# Nanobody substitutions against an FxLYD domain protein from Nitrosotalea

The starting design is a 116-residue nanobody (VHH) that sits against the β-strands of an FxLYD domain-containing protein from Nitrosotalea, using all three CDRs and part of its framework. All structures and outcomes here are computed, and none has been tested experimentally.

Target sequence, possibly one domain of the protein: MPTFSFSNMTCTEGVGNVLLTGQFNNNDTFYSVIFLKMLIQDKNGNDLATGYGNISDIKPHESKIFHAITRFSGSFSSCTVQVDNVIPK

Starting nanobody: QVQLQESGGGLVQAGGSLRLSCVASGRSISSDVMVWFRQAPGKERKFVAAIYKDRTKYAESVKGRFTISRDNAKNTVHLQMNSLKPEDTAVYYCHSMFDSRIVPYWGKGTQVTVSS

Predicted starting complex, target first:
Amino acid sequence: MPTFSFSNMTCTEGVGNVLLTGQFNNNDTFYSVIFLKMLIQDKNGNDLATGYGNISDIKPHESKIFHAITRFSGSFSSCTVQVDNVIPK
Amino acid sequence: QVQLQESGGGLVQAGGSLRLSCVASGRSISSDVMVWFRQAPGKERKFVAAIYKDRTKYAESVKGRFTISRDNAKNTVHLQMNSLKPEDTAVYYCHSMFDSRIVPYWGKGTQVTVSS
Repeated sequence: MPTFSFSNMTCTEGVGNVLLTGQFNNNDTFYSVIFLKMLIQDKNGNDLATGYGNISDIKPHESKIFHAITRFSGSFSSCTVQVDNVIPK
Repeated sequence: QVQLQESGGGLVQAGGSLRLSCVASGRSISSDVMVWFRQAPGKERKFVAAIYKDRTKYAESVKGRFTISRDNAKNTVHLQMNSLKPEDTAVYYCHSMFDSRIVPYWGKGTQVTVSS
């Protein structure tokens, strides 16, 4: 069982931004803050922009809807997210 | 409508200090995760510091020199920057993910320039 996992992710273009929405699953202890880093890439795997989000007060075995956003205009192929940093307890 | 406005940047000599402010309007920030980022020319934005309730987090490069704080009565987040170095030169941005509606807010940024 991974410490953290992501599921049900969707990236949506807005005006001048890309919004990533998904489910964050905590399989570890309580965290006051989970900091997220979002990356969008073109078809060749080149980085186009980075974005950010966070989740607060997530309990052991809790799942929360999360959001991350980046300022970006143009075409992109993929949209991914990872945990960047945390504040435990 | 929610807005964030940064201020307090400027030109300062190395070793000097600046105090940045980020004033929020449209909602209270007392229960939000508030974050300072900075962006040097030609580089991606980088995390500097965050505050959530009574908890803080700092990038390693600024620990011991920068202090983030929040004044809930003024709906304001501050970044006290001491012992400034030329590598701290950047535009500093205030950022928040307000509540479950998922619309993150960024300020327009404030320029900090540290001369040697």

Numbering runs sequentially along each chain and follows no antibody scheme. Binder Val33 and Ala50 lie against target Phe35, while CDR2 reaches target Asp57 through Tyr52 and Lys53, and target Ile87 through Arg55 and Lys57. In CDR3, Met97 touches target Asn54 and His67, and Pro104 touches target Ile69. Framework residues Phe37, Arg45 and Trp106 meet target Tyr52.

Each design is made from, and compared with, the best so far, called the reference. Substitutions are always in the binder, and target residues are labelled as such.

## 1. Val33Ile + Arg55Ile + Ser100Lys

This design scores far below the starting nanobody. Ile33 in CDR1 keeps the same partners, target Val33, Phe35 and Asn54, and its extra carbon may crowd them. Ile55 still touches target Ile87 but cannot make arginine's hydrogen bond to the backbone of target Lys89. Lys100 in CDR3 finds no lasting partner.

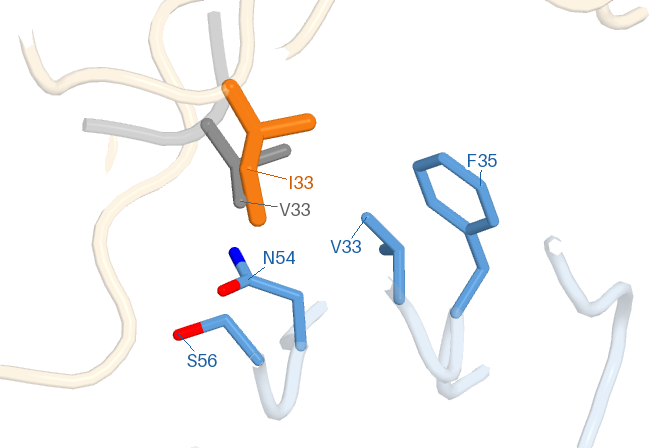
Val33Ile beside target Val33, Phe35 and Asn54, with the old side chain in gray, the new one in orange and target residues in blue. Dashes in these pictures mark polar contacts in a single prediction; some don't hold up in repeat predictions, and the text doesn't count them.

## 2. Tyr52His + Pro104Tyr

Computed binding goes down. Binder Tyr52 spans target Ser32, Val33, Ser56 and Asp57, hydrogen bonding to the last. The shorter histidine bonds to target Ser32 and touches target Val33, but misses the other two, a plausible cost. Tyr104 simply takes over proline's contact with target Ile69.

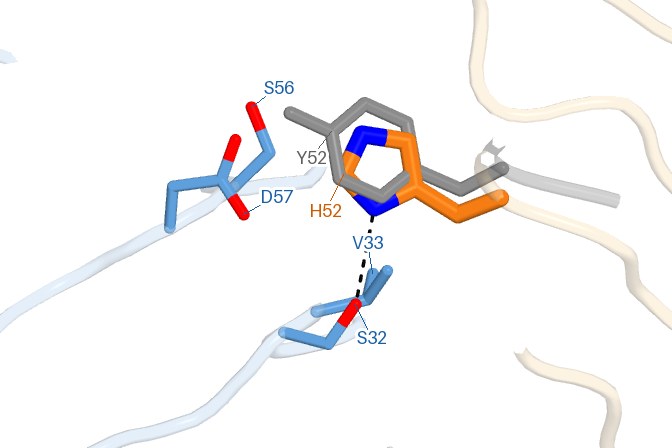
Tyr52His with target Ser32, Val33, Ser56 and Asp57.

## 3. His95Arg + Pro104Ile

The pair comes out behind in the prediction. Arg95 in CDR3 only grazes target Tyr52, as histidine did, and Ile104 stays on target Ile69. Elsewhere, binder Asp99 gains packing and a hydrogen bond at target Ser56, but Phe47 leaves target Phe35 and Met97 leaves target His67. These losses may outweigh the gain.

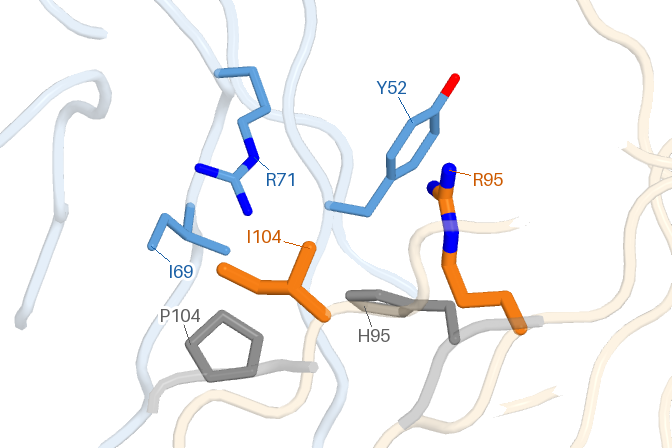
Pro104Ile and His95Arg near target Tyr52, Ile69 and Arg71.

## 4. Met34Val + Phe98Asn

These substitutions are predicted to strengthen binding, and the design becomes the reference. Neither position, in CDR1 and CDR3 respectively, holds a steady contact with the target before or after. Binder Asp99 gains a hydrogen bond to the backbone of target Ser56, so the effect may be indirect, through loop shape. That bond also appears in design 3 and cannot by itself guarantee a gain.

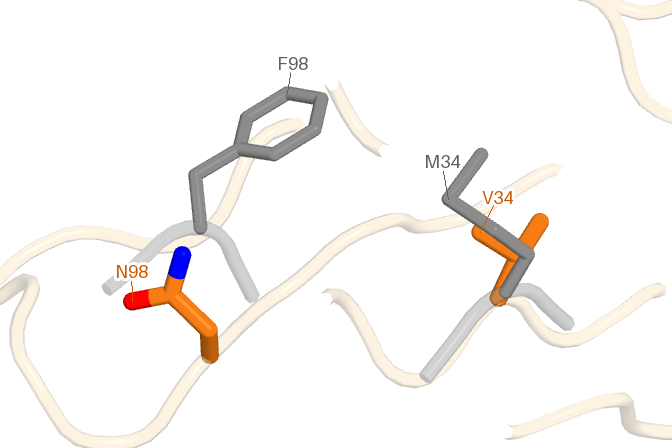
Met34Val and Phe98Asn, with no target residue close enough to be drawn.

## 5. Tyr52Arg + Thr56Asn

Computed binding falls sharply, and the nanobody can no longer be placed reliably. In the reference, binder Tyr52 lies on target Val33, Ser56 and Asp57, whereas Thr56 merely brushes target Ile87. Arginine could in principle pair with target Asp57, but a flexible, charged chain probably replaces the flat ring poorly.

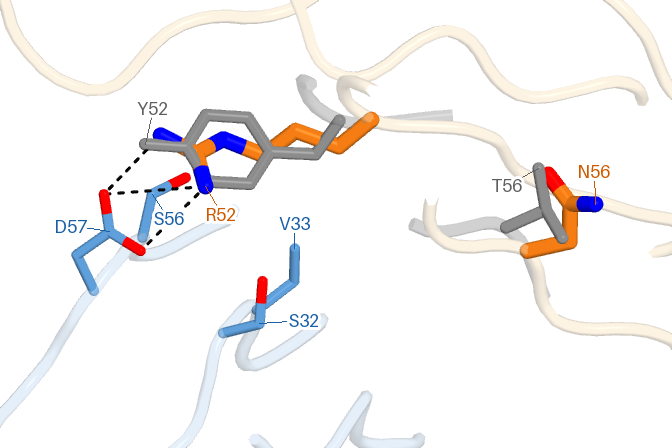
Tyr52Arg and Thr56Asn, shown with target Ser32, Val33, Ser56 and Asp57.

## 6. Ala50Asp + Pro104Trp

The design scores far below the reference, with no dependable binding mode. Ala50 rests on target Phe35, where aspartate would press a charge against a nonpolar ring. Tryptophan adds considerable bulk where Pro104 only skims target Ile69. Either could be responsible.

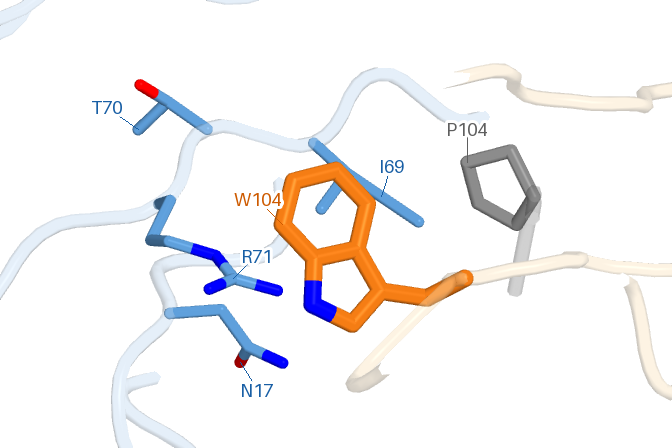
Pro104Trp near target Asn17, Ile69, Thr70 and Arg71.

## 7. Tyr52Gln + Lys57Tyr

A large drop in computed binding follows, and the docking becomes uncertain. Glutamine can hydrogen bond but lacks the ring that covers target Val33, Ser56 and Asp57. Tyr57 removes a lysine that lies along target Ile87 and bonds to the backbone of target Val86. Two CDR2 attachment points are therefore probably disturbed together.

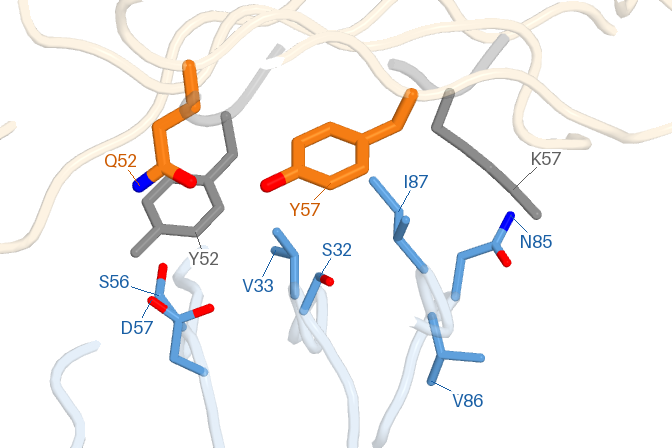
Tyr52Gln and Lys57Tyr with target Val33, Ser56, Asp57, Val86 and Ile87.

## 8. Tyr52Gln + Lys57Met + Asp99Gln

This combination is predicted to weaken binding greatly and gives no trustworthy placement. The ring at binder position 52 is again missing. Methionine resembles lysine's hydrocarbon stem but cannot donate its hydrogen bond to target Val86. Asp99 hydrogen bonds to target Ser56 and forms a salt bridge with target Lys64, a pairing unavailable to neutral glutamine.

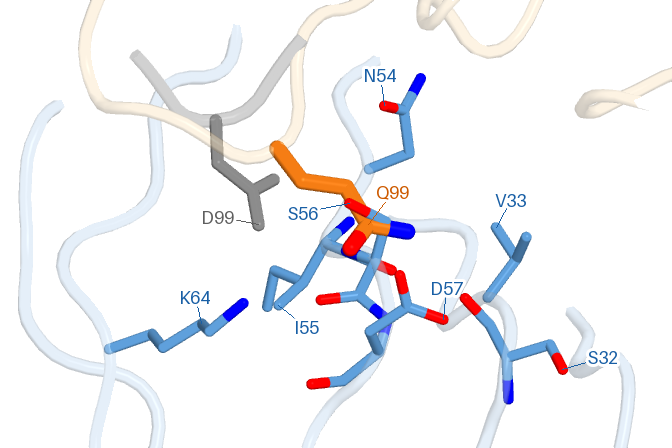
Asp99Gln, with the variant laid onto the earlier design's pose, near target Asn54, Ile55, Ser56 and Lys64.

## 9. Tyr52Leu + Thr56Ile

The design lands far behind in the prediction, without a settled position on the target. Leucine is hydrophobic but has neither tyrosine's reach nor its hydroxyl for target Asp57. Since binder Thr56 hardly meets target Ile87, the tyrosine is the likelier loss, although it is never replaced alone.

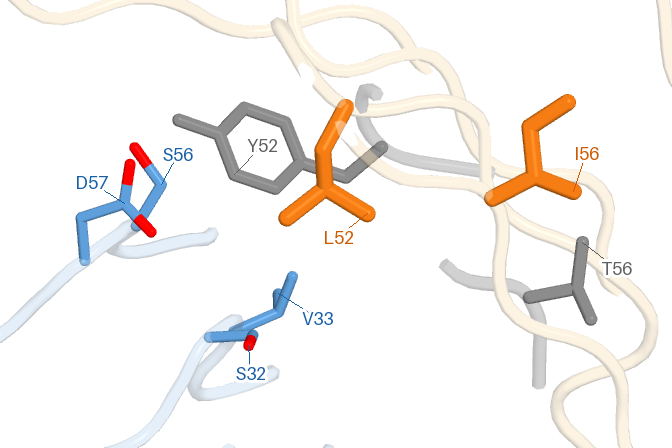
Tyr52Leu and Thr56Ile, shown with target Ser32, Val33, Ser56 and Asp57.

## 10. Met97Leu + Asp99Leu + Ile102Pro

Computed binding goes down steeply, and no reliable complex emerges. All three CDR3 positions contact the target in the reference: Met97 at target Gly53 and Asn54, Asp99 at target Ser56 and Lys64, and Ile102 at target Leu19 and His67. Leu99 cannot make aspartate's polar interactions, branched Leu97 may fit less well, and proline may distort the loop.

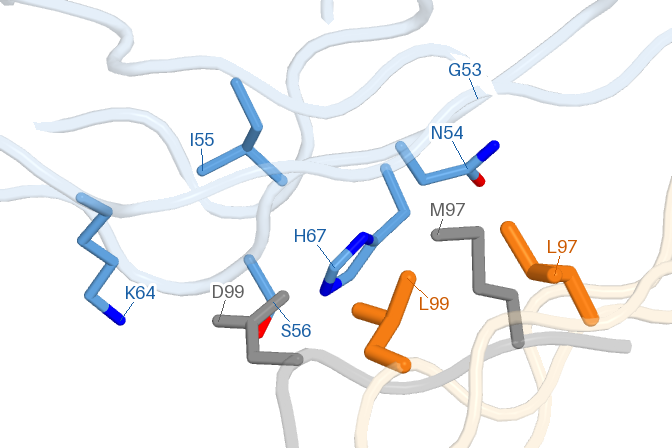
Asp99Leu and Met97Leu near target Gly53, Asn54, Ser56, Lys64 and His67.

## 11. Val33Ala + Pro104Asn

The design scores above the reference and replaces it. Ala33 keeps target Val33 and Phe35 while releasing target Asn54. Asn104 trades a marginal contact with target Ile69 for a hydrogen bond to the backbone of target Tyr52.

The surrounding interface rearranges. Binder His95 now rests on target Tyr52, Met97 reaches target Phe35, and Phe47 moves from target Phe35 to Asn85. Binder Arg45 loses its backbone bond to target Tyr52, and Arg55 leaves target Ile87. A smaller side chain and a new polar anchor may together seat the nanobody better.

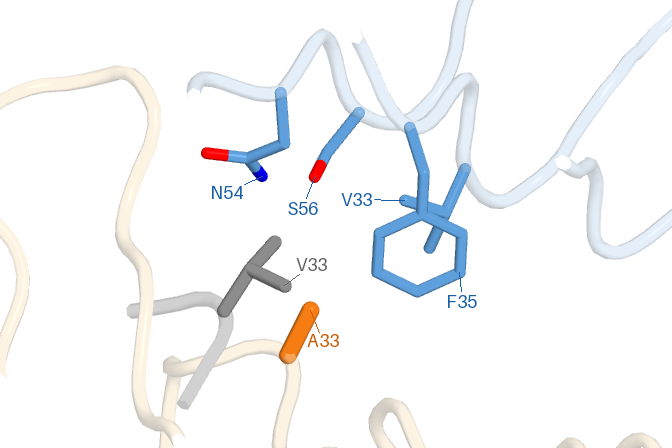
Val33Ala beside target Val33, Phe35, Asn54 and Ser56.

## 12. Asp54Ser + Arg55Ser + Arg101Glu

Computed binding goes up, and all three substitutions are carried into the new reference. Ser55 in CDR2 preserves arginine's hydrogen bond to target Ser32 but gives up its contacts with target Lys89. Binder positions 54 and 101 have no steady partner in either form. The contacts do not explain the gain, though less positive charge near target Lys89 might help.

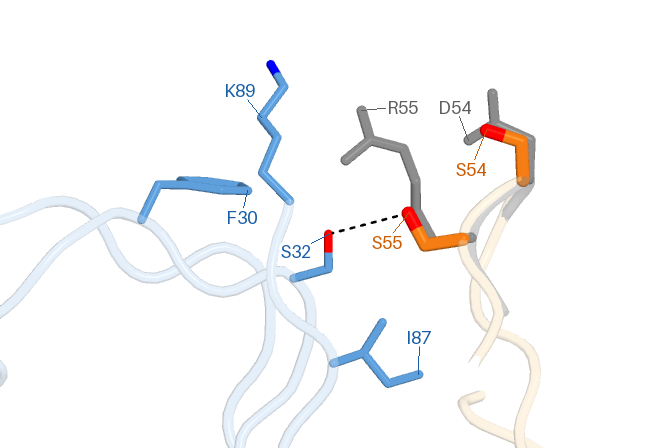
Arg55Ser and Asp54Ser near target Phe30, Ser32, Ile87 and Lys89.

## 13. Ser55Lys + Asn104Pro

The pair is predicted to weaken binding substantially. Lys55 keeps the bond to target Ser32 and adds packing on target Ile87 and Lys89, bringing like charges together. Pro104 returns to target Ile69 and forfeits the bond to target Tyr52, while binder Asp99 loses its hold on target Asn54. New contacts appear between binder Glu44, Asp99 and Trp106 and target Lys37, Lys64 and Arg71, respectively. The first two are salt bridges, yet they apparently do not compensate for the lost backbone bonds.

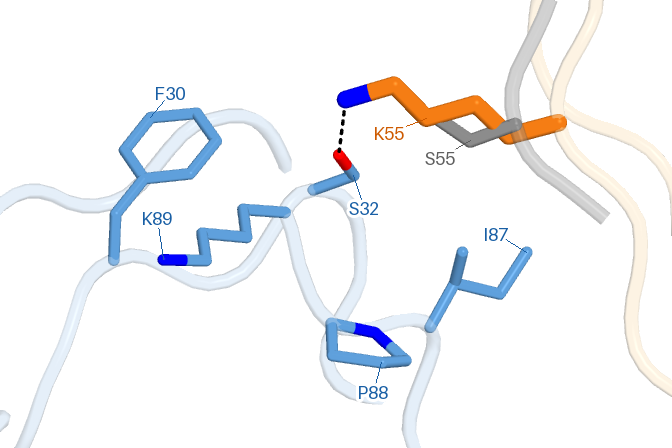
Ser55Lys with target Ser32, Ile87 and Lys89.

## 14. Ala33Ser + Asn98Ile

This design comes out far behind in the prediction. Ser33 stays on target Phe35 and gains a hydrogen bond to target Asn54, but loses target Val33. A hydroxyl may be a poor match for this largely nonpolar patch. Ile98 only skims target Asn54, as asparagine did, so any cost it carries is not evident in the contacts.

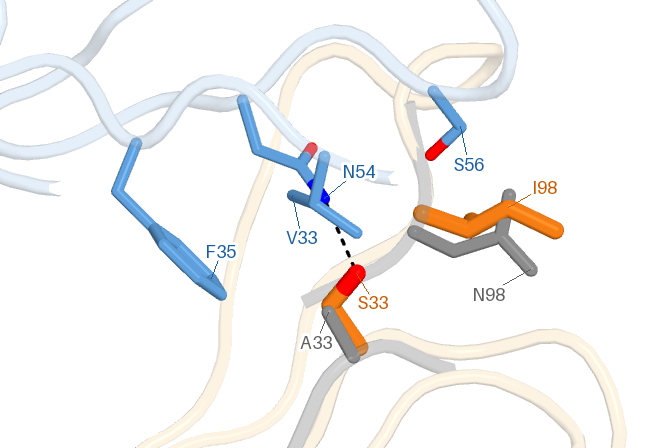
Ala33Ser and Asn98Ile, shown with target Val33, Phe35 and Asn54.

## 15. Ala33Gln + Thr56Met + His95Val

Computed binding drops heavily, leaving the nanobody's placement unresolved. Glutamine is probably too long and polar for the space alanine fills against target Val33 and Phe35. Val95 removes the ring that rests on target Tyr52, while Met56 alters a position with almost no hold on target Ile87.

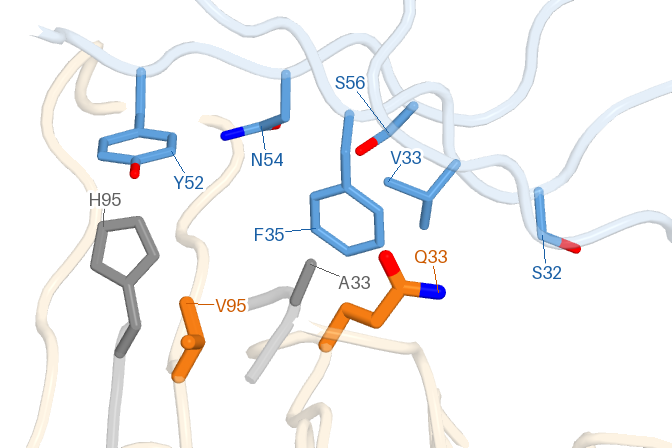
Ala33Gln and His95Val near target Val33, Phe35, Tyr52 and Asn54.

## 16. Asp99Asn + Ile102Tyr

The design scores far below the reference. Asp99 lies along target Asn54, Ile55 and Ser56, hydrogen bonding to the backbone at both ends. Asparagine, similar in size but uncharged, loses both bonds and makes only glancing contacts. Tyr102 retains isoleucine's partners, target Leu19 and His67, which points toward position 99, although the larger ring may contribute.

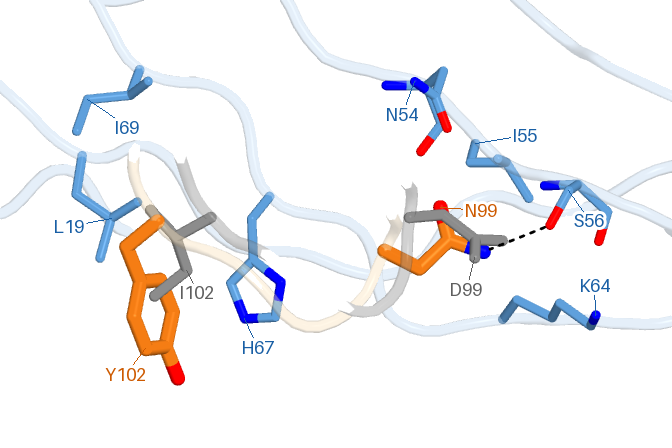
Asp99Asn and Ile102Tyr with target Leu19, Asn54, Ile55, Ser56 and His67.

## 17. Ala33Val + Asp99Asn

These substitutions are predicted to weaken binding. Asn99 again loses both hydrogen bonds and keeps only target Ile55, supporting a role for the carboxylate. Binder Val33 regains target Asn54, and part of design 11's rearrangement reverses: Phe47 returns from target Asn85 to Phe35, His95 leaves target Tyr52, and Met97 leaves target Phe35. This suggests that size at binder position 33 influences the wider fit.

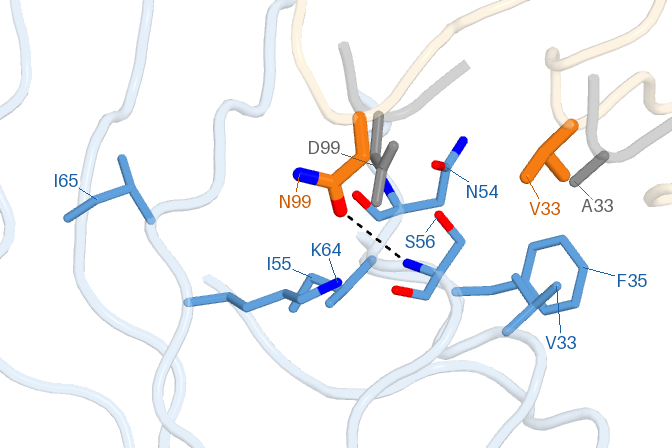
Asp99Asn and Ala33Val with target Val33, Phe35, Asn54, Ile55 and Ser56.

## 18. Ser55Thr + Lys57Glu + Asn98Ser

Computed binding goes down. Thr55 touches target Ser32 without serine's hydrogen bond. Glu57 stays on target Ile87 but, lacking lysine's donor group, loses the bonds to target Asn85 and the backbone of target Val86. Ser98 remains peripheral, and a new contact between binder Ala50 and target Ile87 seems too little to offset these losses.

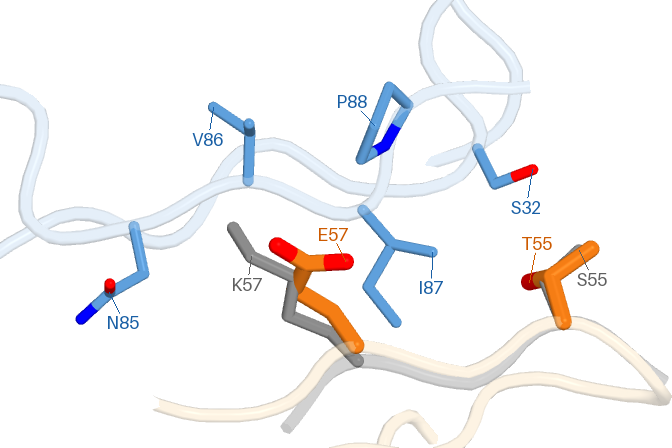
Lys57Glu and Ser55Thr near target Ser32, Asn85, Val86 and Ile87.

## The best design and what the target favors

Design 12 is the best overall, with a confidently modelled interface and predicted binding far above the start. It carries Val33Ala + Met34Val + Asp54Ser + Arg55Ser + Phe98Asn + Arg101Glu + Pro104Asn.

Final nanobody: QVQLQESGGGLVQAGGSLRLSCVASGRSISSDAVVWFRQAPGKERKFVAAIYKSSTKYAESVKGRFTISRDNAKNTVHLQMNSLKPEDTAVYYCHSMNDSEIVNYWGKGTQVTVSS

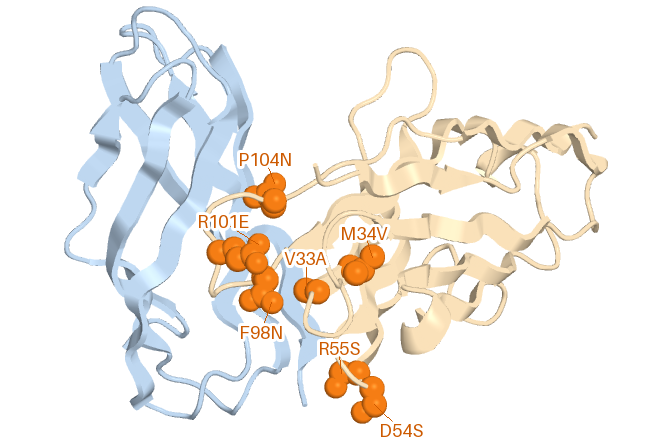
The whole final complex, with the target in pale blue, the binder in pale orange and side chains that differ from the start as orange spheres.

Because every design combines substitutions, preferences at single positions remain inferences. Against target Val33 and Phe35, the predictions favor small nonpolar side chains, with alanine at binder positions 33 and 50 and the flexible Met97 alongside. Around target Asp57, they favor the ring and hydroxyl of binder Tyr52, supported by a salt bridge from Lys53. Every design replacing that tyrosine falls behind.

Along the target's strands, the predictions favor well-placed polar groups: binder Asp99 for target Asn54 to Ser56, Asn104 for the backbone of target Tyr52, Lys57 for target Asn85 and Val86, and Ser55 for target Ser32. Binder His95 and Trp106 cover target Tyr52, and Ile102 covers target Leu19 and His67.

They disfavor bulk or polarity at binder position 33, a charge against target Phe35, loss of the carboxylate at binder position 99, and extra packing or salt bridges gained at the expense of hydrogen bonds to the target's backbone.